The target is the RNA polymerase sigma factor SigV from Clostridium.

Target sequence: MLKLRGKTLEKKFEECVTYNKEKFYRLAYTYVKNSHDAMDILQESILKGYANLSKVKDIKALDKWMSRIIVNTALDFLRRISKETVIDKESIILDKAATTSDENLSYAIDALDPELKTIIILKYFHGYTINEVADILEISVYTVKNRMHKALNLLRVDIKEV

Starting minibinder sequence: SGALDELIRAMGEVRRLATPEEYAKLLIYALGQLDLAESPEEFEQAAQDVANDMKEVIARLRAK

This is the structural model for those sequences.
Amino acid sequence: MLKLRGKTLEKKFEECVTYNKEKFYRLAYTYVKNSHDAMDILQESILKGYANLSKVKDIKALDKWMSRIIVNTALDFLRRISKETVIDKESIILDKAATTSDENLSYAIDALDPELKTIIILKYFHGYTINEVADILEISVYTVKNRMHKALNLLRVDIKEV
Amino acid sequence: SGALDELIRAMGEVRRLATPEEYAKLLIYALGQLDLAESPEEFEQAAQDVANDMKEVIARLRAK
């Protein structure tokens, strides 16, 4: 009986990943701005999802649960590369971040600190409500709103320089 | 509302004049300000404030 539920959950997870693959890829891409790293983050996230399926509380919210795994995996990836000394030398000279039209949307929020960027990505690129974002990130609605205020103030400064 | 109608028209013009990155940033800003409103009065004021901000952006984009 319990094994039947586990196989049903795995099937639903596979359906969720298949249906949302482009959405999940784009979520990863907004953090790393290249297809190779975005695909690596997506693949790692899918493996983590499989490994942690027993922790899913609401099968109807698998897409939100996966979005959280992707965000955490991407943030871990960014933390790993930011600790490498070689990256500091190359980051200013490397001009590849400005070279493709696919990067234009990710540049709109690129200046935001990762915690602010995450709020904007979940809310406006993935269409979650403020309450759902709070649930995904395991923070209060008050914190989500405060981070939104900070993010919007920074965007407003940029708007005045247009 | 009247303020919301003004905002919608301004966002249409911004979409025509701005780069895709600029438009995405401005759209996020506008939607965010509306989403943070907690009453009908705050919503109307936010819509008017954002519409005014967008009109200034439009003027600068046209001056380029």

All structures and outcomes here are computed predictions, not measurements, and real binding may differ.

Trial 1 applies E22H+L36W to the starting design. Both positions are on the binder's second helix, where Glu22 grazes target Val162 and Leu36 rests against target Lys145, Met148 and His149. The variant ranks lower, and the start remains the working design. The complex cannot be modelled with confidence, so there are no new contacts to read. Tryptophan may be too bulky for the leucine's site, but the two substitutions are not tested apart.

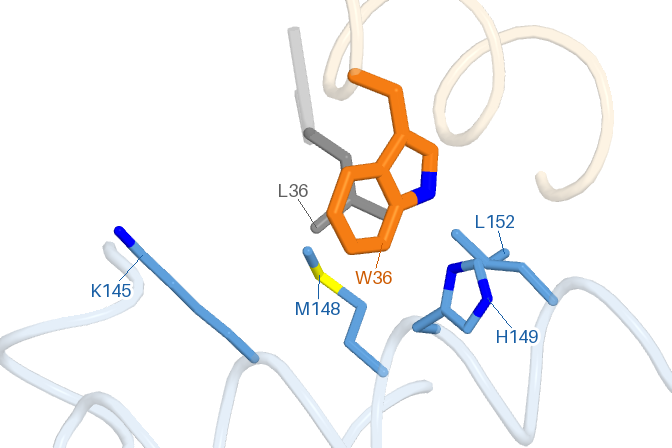
L36W beside target Lys145, Met148, His149 and Leu152, with the old side chain in gray, the new one in orange and target residues in blue. These views use one predicted model apiece and draw its polar contacts as dashes; the discussion ignores those that don't recur across predictions.

Trial 2 makes K25T on the second helix, replacing a lysine that lies against target Ala108 and Leu155 and forms a salt bridge with Asp158. The substitution is predicted to improve binding and is carried forward. Thr25 only brushes target Ser106, Ala108, Leu155 and Ile159. Elsewhere, binder Glu21 moves from target Ala108 to Ser106, binder Ile28 leaves target Leu155, and binder Asp53 gains a salt bridge to target Lys160. A short side chain may fit this largely nonpolar patch well enough to outweigh the lost charge pair.

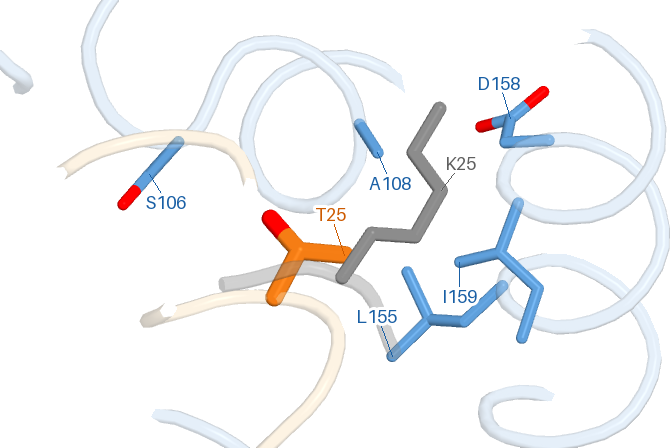
K25T with target Ser106, Ala108, Leu155, Asp158 and Ile159.

Trial 3 tests E21S+A24Q near the start of the same helix. Glu21 touches target Ser106 and hydrogen bonds to the backbone of Tyr107, while Ala24 has no consistent partner. The pair scores above the working design, and both are kept. Ser21 retains only the Ser106 contact. Gln24 hydrogen bonds to the target backbone at Asn104 and Ser106 and lies against Leu105, Ile109 and Phe125, and binder Thr25 and Ile28 settle onto target Leu155 and Ile109, respectively. Glutamine's reach to the target loop is the likeliest explanation, though neither substitution is isolated.

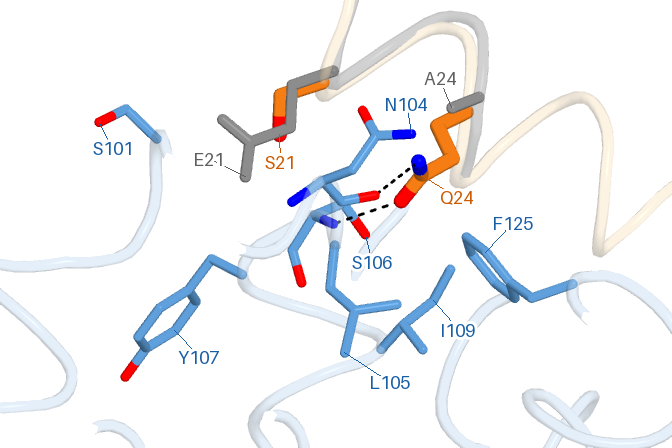
E21S+A24Q with target Asn104, Leu105, Ser106, Tyr107, Ile109 and Phe125.

Trial 4, Q33L, changes a second-helix glutamine that leans on target Leu152. It is predicted to be harmless but no help, so Gln33 stays. Leucine meets the same target residue, which suggests that this contact gains little from a more hydrophobic side chain.

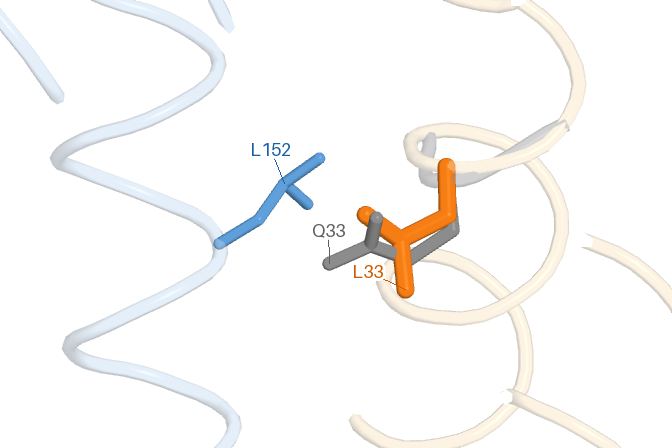
Q33L beside target Leu152.

In trial 5, L26A shortens a second-helix leucine that sits against target Ile159. Predicted binding is much stronger, and Ala26 joins the working design. The alanine hardly reaches Ile159, but binder Thr25 now contacts that residue. Binder Ser21 gains a hydrogen bond to the backbone of target Tyr107 and binder Gln24 closes on target Ser106, while binder Arg60 loses its bond to the Ile159 backbone. Removing bulk probably lets the neighbouring part of the helix seat more closely.

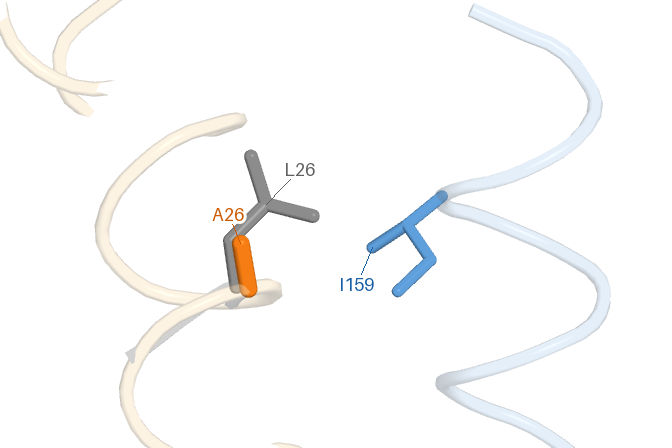
L26A beside target Ile159.

Trial 6 introduces L36F where the binder's leucine meets target Lys145, Met148 and His149. The variant scores far below the working design and is dropped. Phe36 keeps those partners and adds target Leu152, but binder Gln33 loses Leu152 and binder Asp35 no longer nestles against target Lys123. The ring appears to make room for itself at its neighbours' expense.

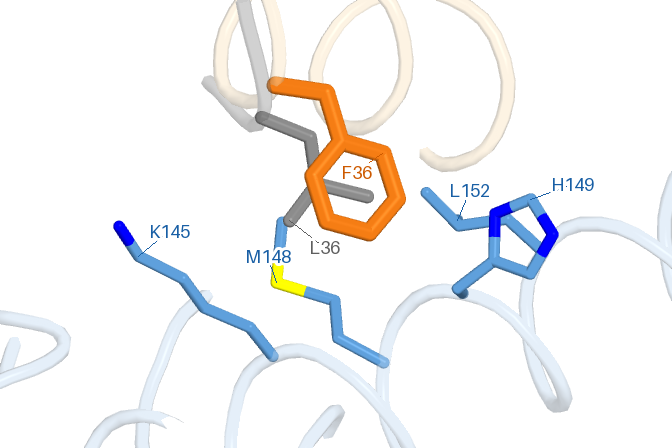
L36F with target Lys145, Met148, His149 and Leu152.

Trial 7 is L36S+E56Q. Leu36 occupies the same patch of target Lys145, Met148 and His149, and Glu56, on the third helix, forms a salt bridge with target Lys160. Together the substitutions are predicted to impair binding severely, and neither is kept. Ser36 only skims target His149 and Leu152, and Gln56 holds Lys160 by a hydrogen bond instead. Binder Gln33 and Asp35 lose the same contacts as in trial 6, while Leu4 and Ile8 of the binder's first helix pick up contacts around target Leu47, Lys48 and Ala51. Lost nonpolar packing at position 36 is a plausible cause, although the lost charge may contribute.

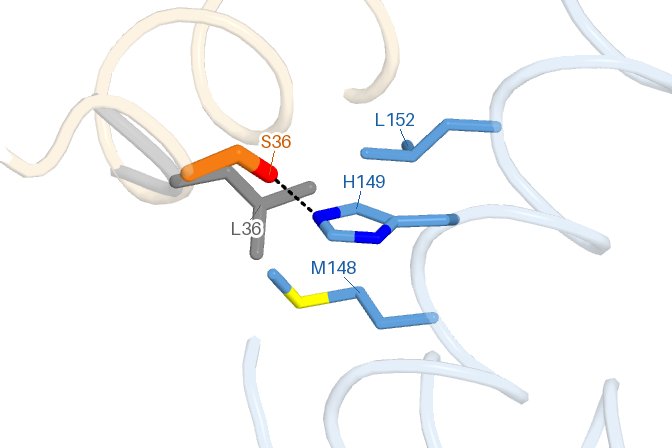
L36S with target Met148, His149 and Leu152, the old binder laid onto the new pose.

Trial 8 makes L36Q alone, again replacing the leucine that touches target Lys145, Met148 and His149. It ranks far lower, and Leu36 stays. No reliable placement of the binder emerges. Glutamine is fairly close to leucine in size, so the result suggests that the site needs nonpolar character as well as a suitable shape.

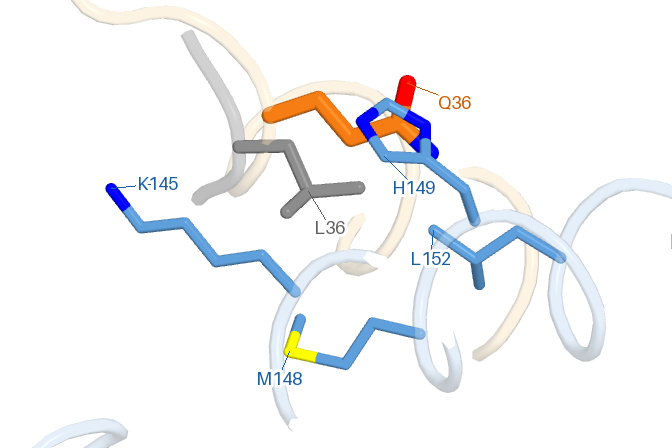
L36Q laid onto the earlier design's pose, with target Lys145, Met148, His149 and Leu152.

Trial 9 makes T25V+G32A on the second helix. In the working design, Thr25 hydrogen bonds to target Ser106 and contacts Ala108, Leu155 and Ile159, while the backbone of binder Gly32 hydrogen bonds to target Tyr124. The combination is predicted to be very harmful and is set aside. Val25 keeps Leu155 and Ile159 but loses Ala108 and has no hydroxyl for Ser106. Binder Ser21 also gives up its bond to target Tyr107, and binder Gln24 its packing against Ser106. Ala32 keeps the backbone bond and presses its methyl against target Tyr124 and Leu152. A loosened hold on the target loop, crowding at position 32, or both could be responsible.

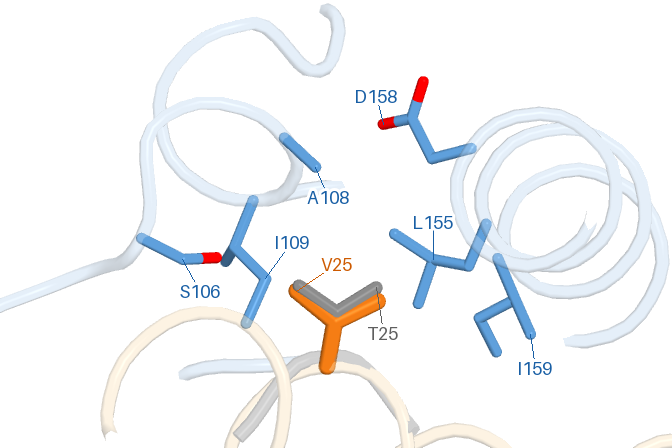
T25V with target Ser106, Ala108, Ile109, Leu155, Asp158 and Ile159.

Trial 10 tests E22L+K64Q. Glu22 by now rests on target Val162, which Lys64, at the binder's C-terminus, touches only faintly. Predicted binding is stronger, and both substitutions enter the working design. Leu22 contacts target Ile159 as well as Val162, whereas Gln64 is as peripheral as the lysine was. A leucine should suit these aliphatic partners better than a carboxylate does, making it the more likely contributor, though it is not tested alone.

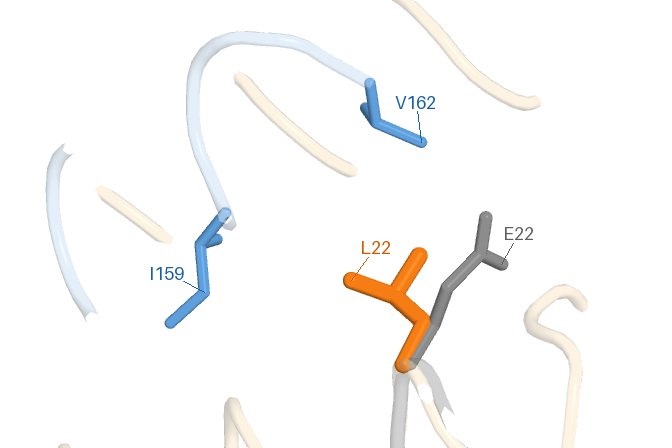
E22L with target Ile159 and Val162, the old binder laid onto the new pose.

Trial 11 moves to the first helix with R15N, at an arginine that has no lasting contact with the target. The variant ranks level with the working design and is not adopted. Asn15 finds no steady partner either, as expected for a position outside the interface.

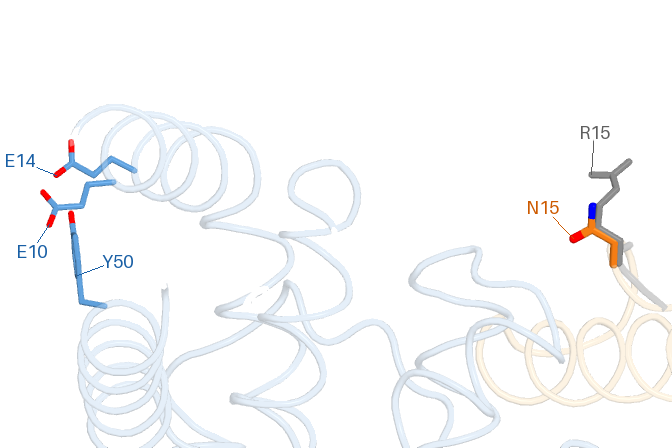
R15N with target Glu10, Glu14 and Tyr50.

Trial 12, F43I, replaces a third-helix phenylalanine that does not consistently meet the target. Predicted binding is essentially unchanged, and Phe43 remains. Isoleucine also stays out of the interface, and the binder seems to tolerate the smaller hydrophobic residue.

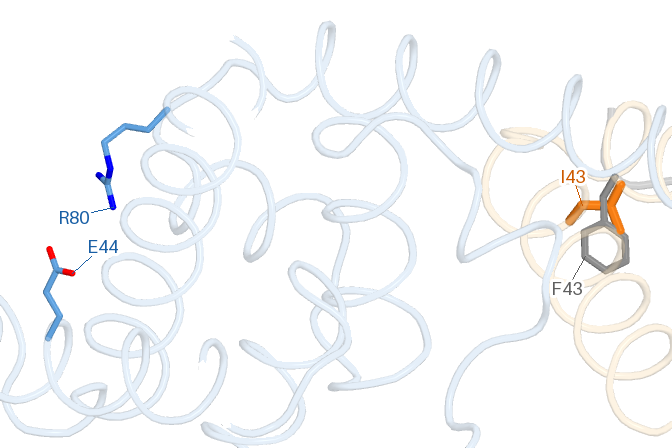
F43I with target Glu44 and Arg80.

In trial 13, L31M alters a second-helix leucine lying against target Tyr124. It scores about the same, so the leucine is retained. Met31 makes the same contact, and either nonpolar side chain apparently covers the ring adequately.

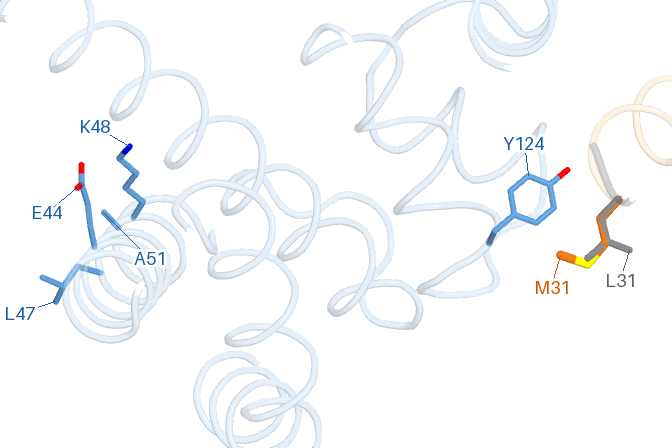
L31M with target Tyr124, Glu44, Leu47, Lys48 and Ala51.

Trial 14 applies L22A+A26E to the second helix, where Leu22 covers target Ile159 and Val162 and Ala26 just reaches Ile159. The variant ranks far below the working design and is discarded. Ala22 keeps only a glancing contact with Ile159, and Glu26 forms a salt bridge with target Arg156. The binder shifts, and its third helix loses contacts: Met54 and Val57 leave target Ile159, and binder Leu61 leaves target Val162. The new charge pair seems a poor exchange for this hydrophobic cluster, though either substitution could be what disrupts it.

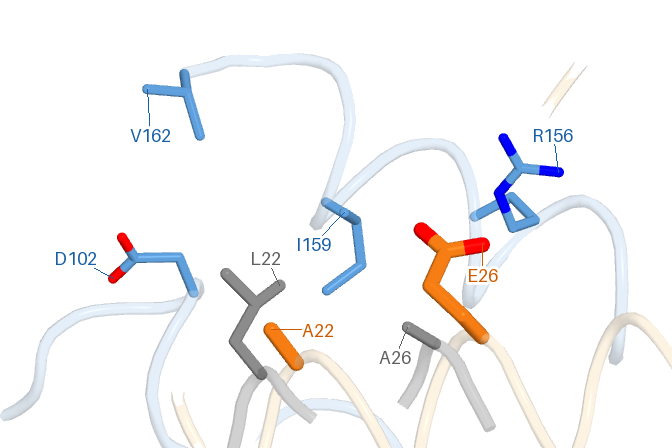
L22A+A26E with target Asp102, Arg156, Ile159 and Val162.

Trial 15, R15E, reverses the charge of the first-helix arginine, which has no regular target partner. The substitution is predicted to be neutral and is not carried forward. Glu15 forms no stable contact, so, taken with trial 11, charge here appears to matter little.

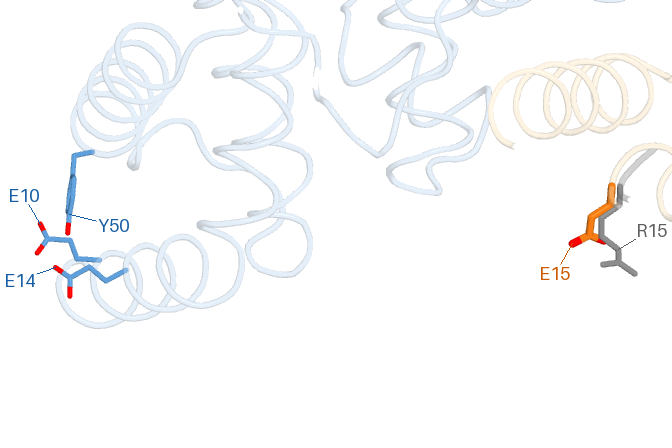
R15E with target Glu10, Glu14 and Tyr50.

Trial 16 makes D53E on the third helix, where the aspartate forms salt bridges with target Arg156 and Lys160 and lies against the latter. The ranking hardly moves, and Asp53 stays. Glu53 pairs with Arg156 alone and rests along it, while binder Val57 loses target Ile159. Keeping a negative charge near this basic patch may be enough to offset the rearrangement.

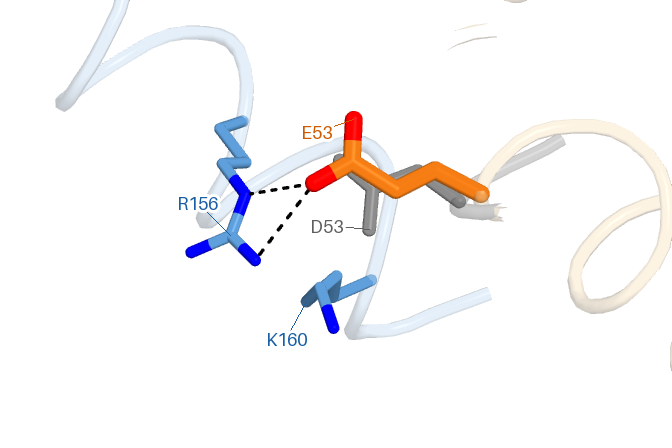
D53E with target Arg156 and Lys160.

Trial 17 tests I8M, at a first-helix isoleucine with no persistent target contact in the working design. It scores on a par with that design, which keeps Ile8. Methionine does not engage the target either, which probably explains the lack of effect.

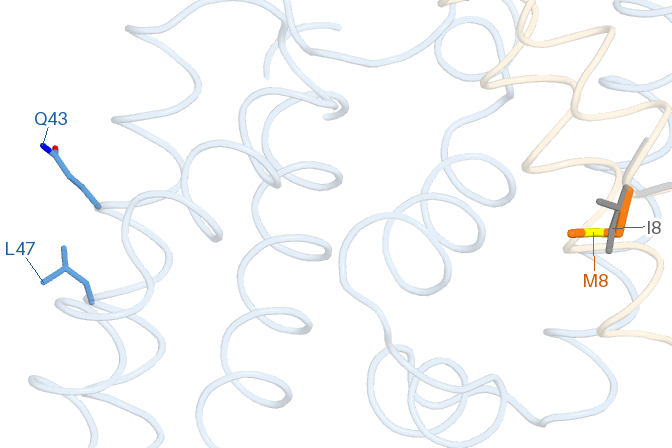
I8M with target Gln43 and Leu47.

Trial 18, D53H, replaces the binder aspartate that bridges target Arg156 and Lys160. Predicted binding is weaker, and the substitution is rejected. His53 touches both residues but forms a salt bridge with neither, and binder Glu56 loses its own bridge to Lys160. Since glutamate is tolerated here, the missing negative charge is the likely cause.

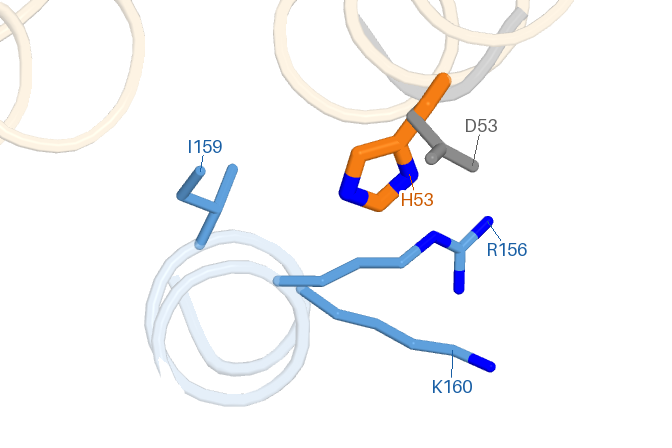
D53H with target Arg156, Ile159 and Lys160.

The best design of the series is the working design from trial 10, carrying E21S+E22L+A24Q+K25T+L26A+K64Q. It ranks far above the start, and its interface is predicted with confidence.

Final sequence: SGALDELIRAMGEVRRLATPSLYQTALIYALGQLDLAESPEEFEQAAQDVANDMKEVIARLRAQ

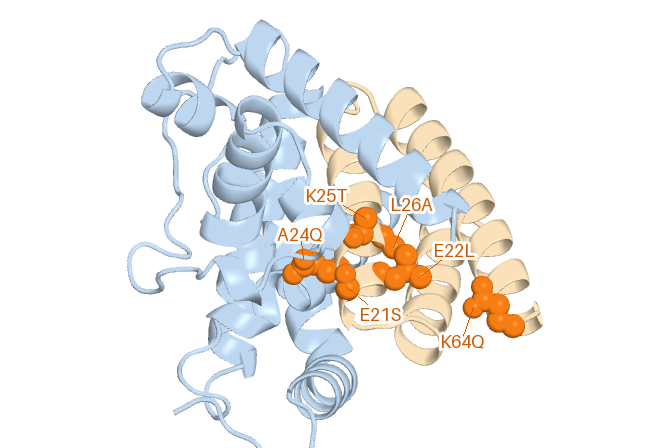
The whole final complex, with the target in pale blue, the binder in pale orange and the side chains that differ from the start as orange spheres.

Against this target, the predictions favor a binder whose second helix carries most of the interface, supported by the third. Near the target's Asn104 to Ile109 stretch, they favor binder Ser21, Gln24 and Thr25, uncharged polar residues that combine hydrogen bonding with close packing. Around target Ile159 and Val162, they favor a hydrophobic cluster of binder Leu22, Met54, Val57 and Leu61, with a small residue such as alanine at position 26. The evidence for positions 21, 22 and 24 comes only from paired substitutions. Binder position 36 does best with leucine against target Lys145, Met148 and His149, and binder position 53 with an acidic residue facing target Arg156 and Lys160.

Binder Ile28, Tyr29, Asp35 and Glu38 also contact the target in the model, but are never varied. The substitutions tried at binder positions 8, 15, 31, 33 and 43 make little difference. The predictions argue against aromatic or polar residues at 36, a return to lysine at 25 or leucine at 26, and histidine in place of the acid at 53. They also disfavor the pairs T25V+G32A and L22A+A26E, each of which adds a local contact while giving up hydrogen bonds or hydrophobic packing elsewhere.